The target is a leucine-rich repeat domain-containing protein.

Target sequence: MEEQVAILKNEDYSFRELNGGIAILDYTGKSTDIVIPDNINDKPVKYILREAFDNKGLKAVVLPKFLEYIDEDAFYKNEIKELVIPSKVKEIRGGAFGRNKIEKLIIEASITTIHMFCFVGNALTSIDLPKSVTTLYNDCFAENDFEELTIPEHITTLGSDSFKDSKKLKKVILPQKLEGSITGAFRGSGIDNIDFVLY

Starting binder: GKPKMSLEEFKAKVLESFQHSADRGQKAVKEGKSVEEEKAEFKEKLTWEVYTLADYSSDEVGMSTEELVEIAQKIKKEVIKEKVEKIQ

None of these binders has been made or tested; all structures and binding effects are predictions.

## Round 1

Q: Binder E44 packs against target Y76 and R99, hydrogen-bonding to the first and salt-bridging the second. What does the swap E44->D do?

A: Predicted binding is reduced, so the starting binder remains the parent sequence, the best design so far. D44 keeps both polar links but stops packing against Y76, probably because it is shorter.

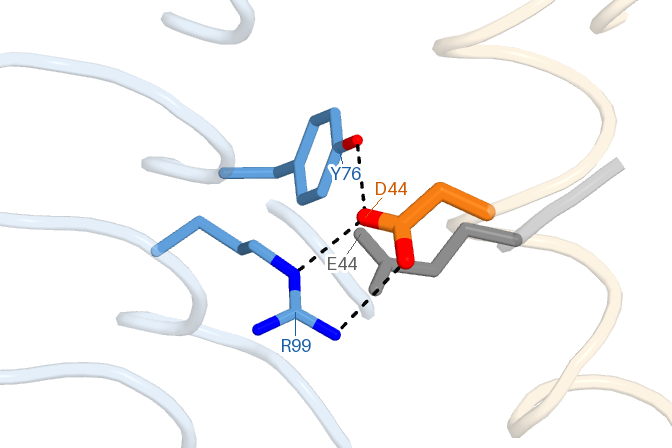
E44->D, with the old side chain gray, the new one orange, and target Y76 and R99 blue. Each close-up shows one of several predicted models, with close polar atoms joined by dashes; the description keeps to bonds found in a majority of the models.

## Round 2

Q: What about E44->I, at the same contact with target Y76 and R99?

A: This variant is predicted to bind far more weakly, and has no reliable modelled placement. Isoleucine can form neither polar link, which may explain the drop.

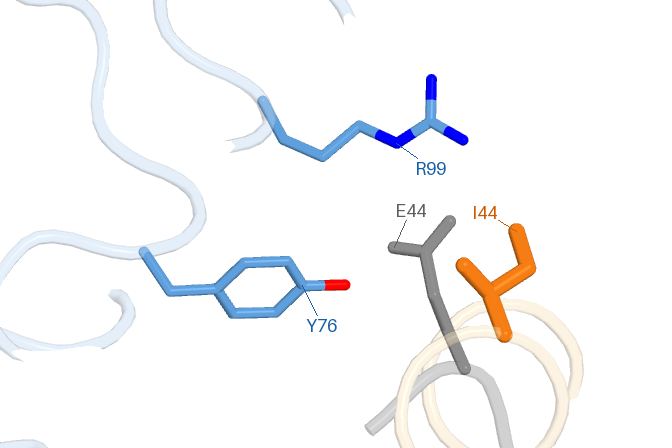
E44->I beside target Y76 and R99.

## Round 3

Q: Binder S21 hydrogen-bonds to target R50. How does S21->H fare?

A: Predicted binding is about the same, and the parent sequence stays. H21 bonds to target E51 instead, apparently an even trade.

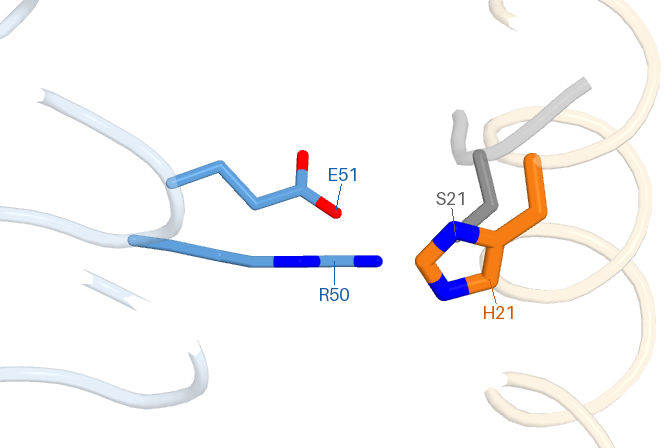
S21->H beside target R50 and E51.

## Round 4

Q: Binder E41 hydrogen-bonds to target N55, rests against Y76 and K77, and salt-bridges K77. What follows from E41->D?

A: The swap is expected to enhance affinity and joins the parent sequence. D41 keeps the packing and salt bridge but moves its hydrogen bond to Y76, while binder R24 shifts a salt bridge from target E51 to D26. The shorter acid may seat the helices better.

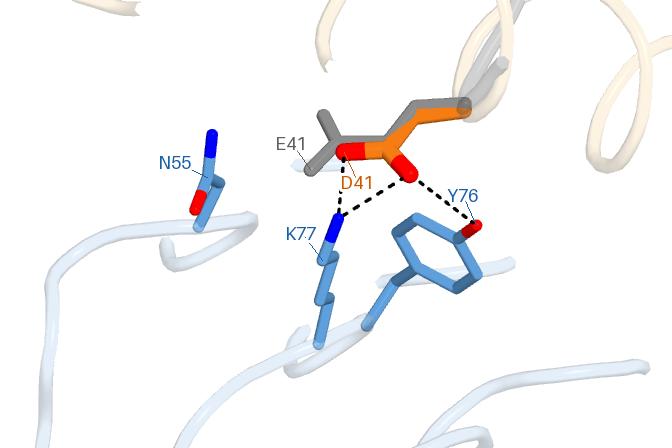
E41->D with target N55, Y76 and K77.

## Round 5

Q: With D41 in place, binder E44 still touches target Y76 and R99. What does E44->D do now?

A: Predicted binding is greatly reduced. D44 again keeps its polar links without packing against Y76, and binder D41 loses its bond to that tyrosine. Shortening both neighbouring acids may spoil their shared fit.

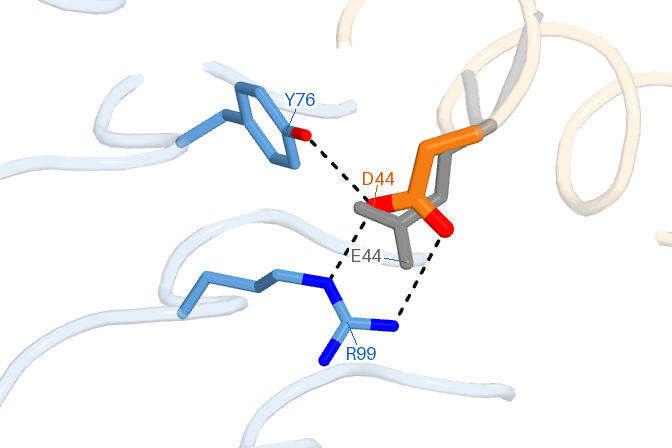
E44->D near target Y76 and R99.

## Round 6

Q: Binder S17 bonds to target R50, H20 lies against R50 and E51, and D41 meets Y76 and K77. What happens with S17->Y, H20->W and D41->V?

A: Together they are expected to reduce affinity sharply. No dependable bound structure emerges. Added bulk or the lost acid could be responsible, but their effects cannot be separated.

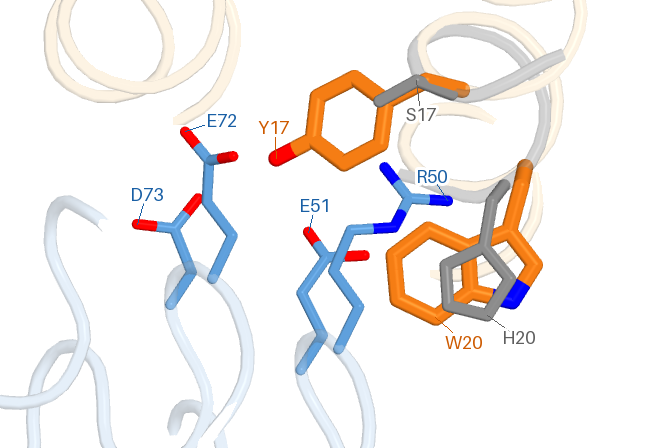
H20->W and S17->Y, overlaid on the earlier pose, with target R50, E51, E72 and D73.

## Round 7

Q: Binder Y56 leans on target R93 and hydrogen-bonds to the backbone of G94. What is the effect of Y56->T?

A: The variant is predicted to bind more weakly. T56 only grazes R93 and loses the backbone bond, suggesting that this position needs reach.

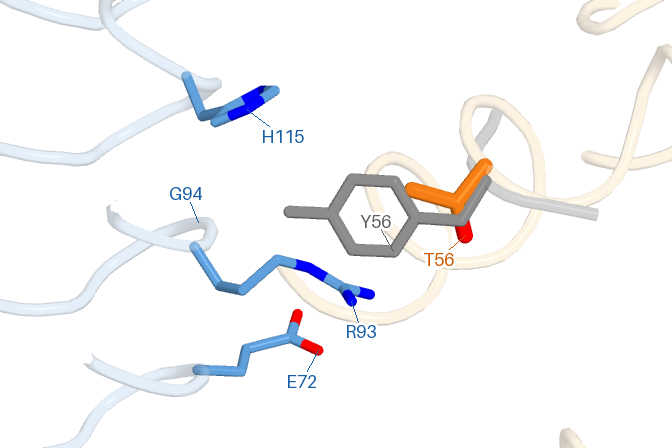
Y56->T with target E72, R93, G94 and H115.

## Round 8

Q: Binder K45 salt-bridges target E51 and D54 and lies against D73 and Y76. How does K45->I compare?

A: Predicted binding is much reduced, and the binder's position becomes uncertain. The likely cause is removing a positive charge from a cluster of target acids.

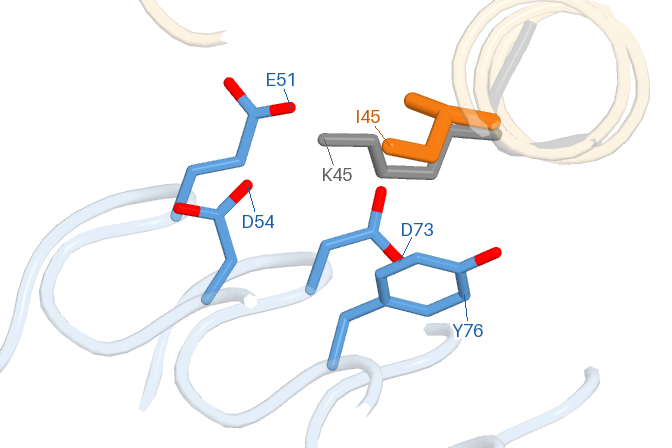
K45->I, overlaid on the earlier pose, with target E51, D54, D73 and Y76.

## Round 9

Q: Binder R24 engages target D26, E51 and D54; E44 meets Y76 and R99; and W48 covers Y76, G95, G98, F117 and V120. What do R24->K, E44->D and W48->M do together?

A: The trio is predicted to bind far more weakly. K24 loses target D26, D44 loses its Y76 packing, and M48 reaches only Y76 and F117. Since E44->D alone causes a large drop, the cost of the others is unclear.

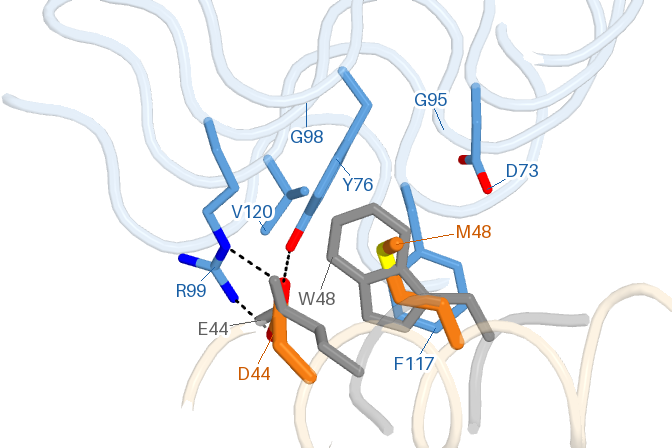
W48->M and E44->D with target residues including Y76, R99 and F117.

## Round 10

Q: Binder T52 hydrogen-bonds to target E72 and nestles against E72, M116 and F117. What comes of T52->S?

A: It is expected to reduce affinity. S52 keeps the hydrogen bond but loses the packing, so threonine's methyl group probably matters.

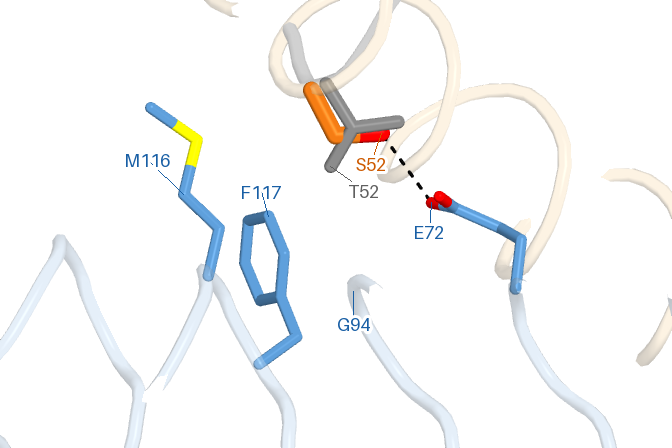
T52->S with target E72, G94, M116 and F117.

## Round 11

Q: Binder S21 now bonds to target E51, W48 spans the patch around Y76 and F117, and T52 touches E72, M116 and F117. How do S21->I, W48->V and T52->H fare?

A: Predicted binding is sharply reduced. I21 hardly reaches E51, V48 touches only target G94 and F117, and H52 leaves M116 and F117 for target R93, G94 and H115. Lost nonpolar packing is a plausible cause, though no swap is isolated.

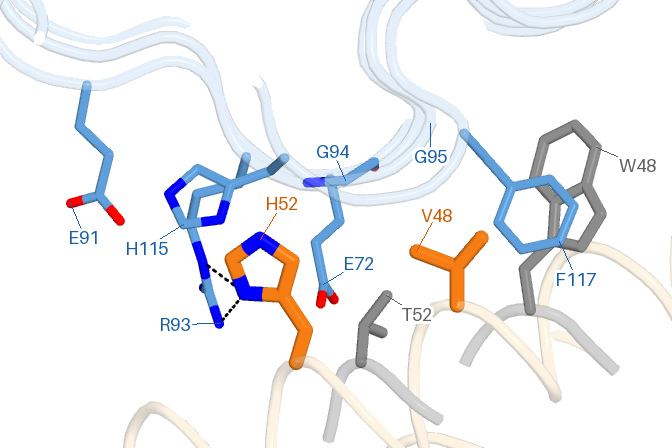
W48->V and T52->H with target residues including E72, R93, G94, H115 and F117.

## Round 12

Q: Binder K27 forms a salt bridge with target D26. What does K27->H change?

A: Weaker binding is predicted. H27 makes no lasting target contact, presumably because histidine is shorter and mostly uncharged.

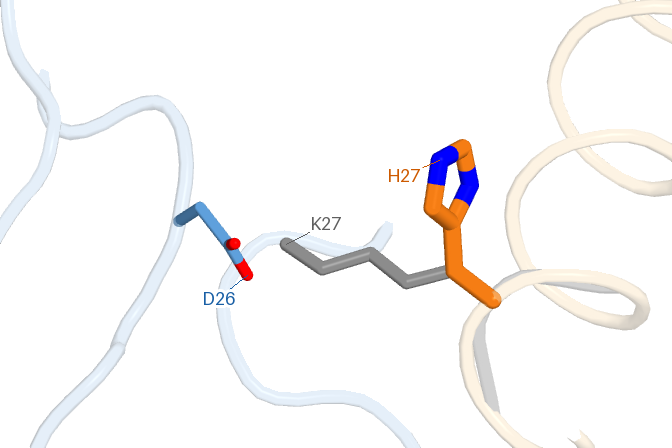
K27->H beside target D26.

## Round 13

Q: Binder E49 salt-bridges target R50 and sits near E51, E72 and D73. What happens with E49->K?

A: This variant is predicted to bind more tightly and becomes the parent sequence. K49 salt-bridges E72 and D73, while binder E16 takes over the pairing with R50. Reversing the charge likely turns repulsion into attraction.

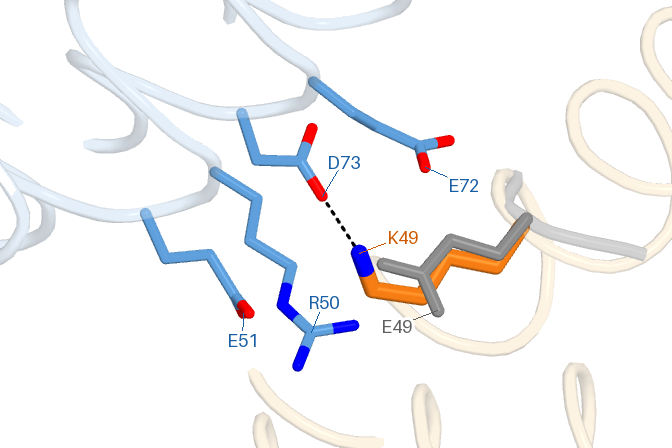
E49->K with target R50, E51, E72 and D73.

## Round 14

Q: Binder L53 just brushes target E72. How does L53->Q compare?

A: Predicted binding is essentially unchanged, so the swap is not kept. Q53 gains a hydrogen bond to E72, which may only repay the cost of displacing water.

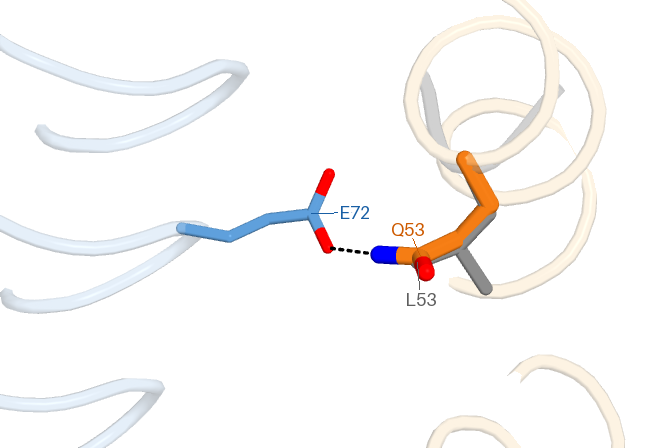
L53->Q beside target E72.

## Round 15

Q: Binder F42 has no persistent target contact, L53 skims target E72, and Y56 meets R93 and G94. What do F42->V, L53->Q and Y56->R do?

A: Predicted binding is improved, and all three enter the parent sequence. V42 also lacks a stable contact, Q53 bonds to E72, and R56 salt-bridges E72 while resting against the like-charged R93. The new bridge may help, but neither Y56->R nor F42->V is tried alone.

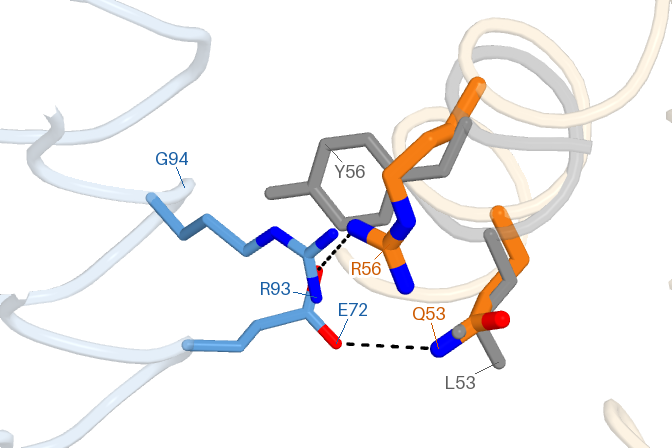
Y56->R and L53->Q with target E72, R93 and G94.

## Round 16

Q: Binder K33 bonds to the backbone of target N55, D41 meets Y76 and K77, and E44 meets Y76 and R99. What follows from K33->N, D41->Y and E44->P?

A: The combination is expected to reduce affinity greatly. N33 bonds to K77, Y41 contacts target D73, Y76 and F117, and P44 touches F117. Both acids' salt bridges disappear, and proline may distort the helix; either could contribute.

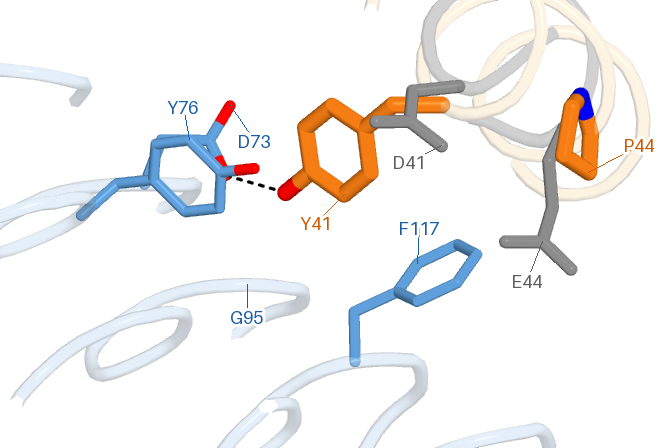
D41->Y and E44->P, with the old binder overlaid on the new pose, near target D73, Y76, G95 and F117.

## Round 17

Q: Binder S21 hydrogen-bonds to target E51. What is the effect of S21->G?

A: Predicted binding holds roughly level, and the parent sequence keeps serine. G21 scarcely contacts E51, but binder K49 gains a salt bridge to it, perhaps compensating.

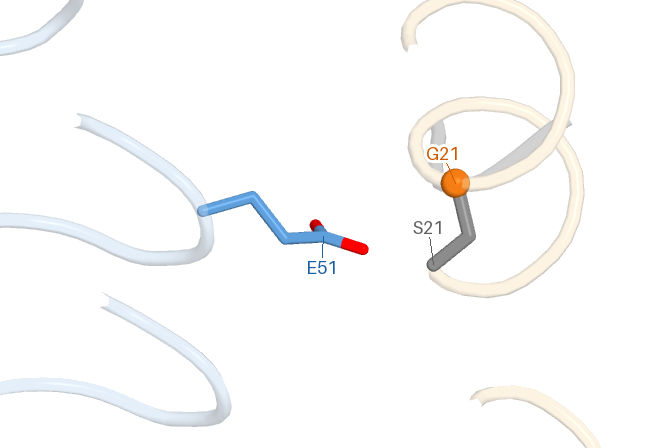
S21->G beside target E51.

## Round 18

Q: Binder R24 engages target D26, E51 and D54, E38 bonds to N55, and W48 covers the patch around Y76 and F117. How do R24->K, E38->A and W48->F fare?

A: The variant is predicted to bind much more weakly. K24 bridges E51 and D54 but misses D26, and A38 loses N55. F48 keeps target Y76, F117 and V120 but misses G95 and G98. Any of these losses could matter.

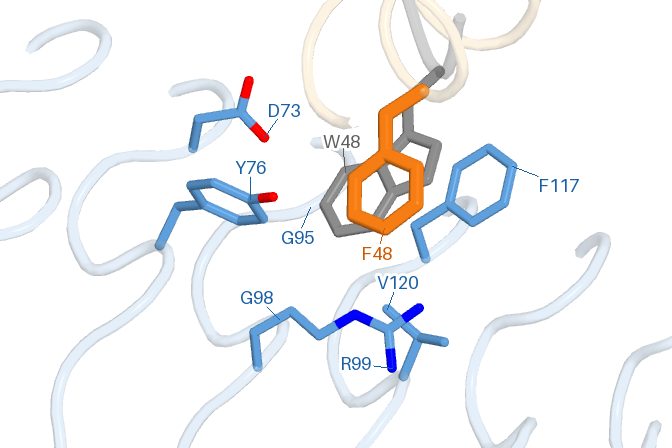
W48->F with target residues including Y76, G95, G98, F117 and V120.

## What this target wants

The best design comes from round 15 and carries E41->D, F42->V, E49->K, L53->Q and Y56->R. It is predicted to bind far more tightly than the start, with a confidently modelled interface.

Final binder: GKPKMSLEEFKAKVLESFQHSADRGQKAVKEGKSVEEEKADVKEKLTWKVYTQADRSSDEVGMSTEELVEIAQKIKKEVIKEKVEKIQ

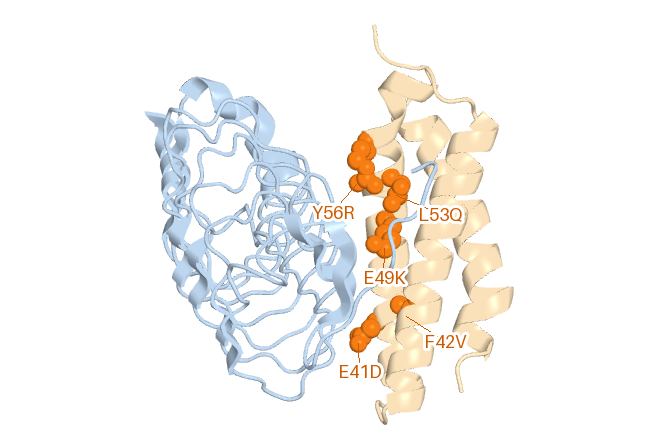
The final complex, with the target pale blue, the binder pale orange and the changed side chains as orange spheres.

The predictions favor positive binder side chains facing the target's acids: R24 and K27 at D26, K45 at E51 and D54, and K49 at E72 and D73. Opposite target K77 and R99, they favor acids of particular lengths, aspartate at binder position 41 and glutamate at 44.

Around target F117, they favor threonine at binder position 52 and apparently tryptophan at 48, although W48 is only replaced alongside other swaps. Binder position 56 seems to need a long side chain that reaches target R93, whereas 21 tolerates histidine or glycine.

In the binder, the predictions argue against an acid at 49, removing the charge at 27, 44 or 45, and trimming the side chains at 44, 52 or 56.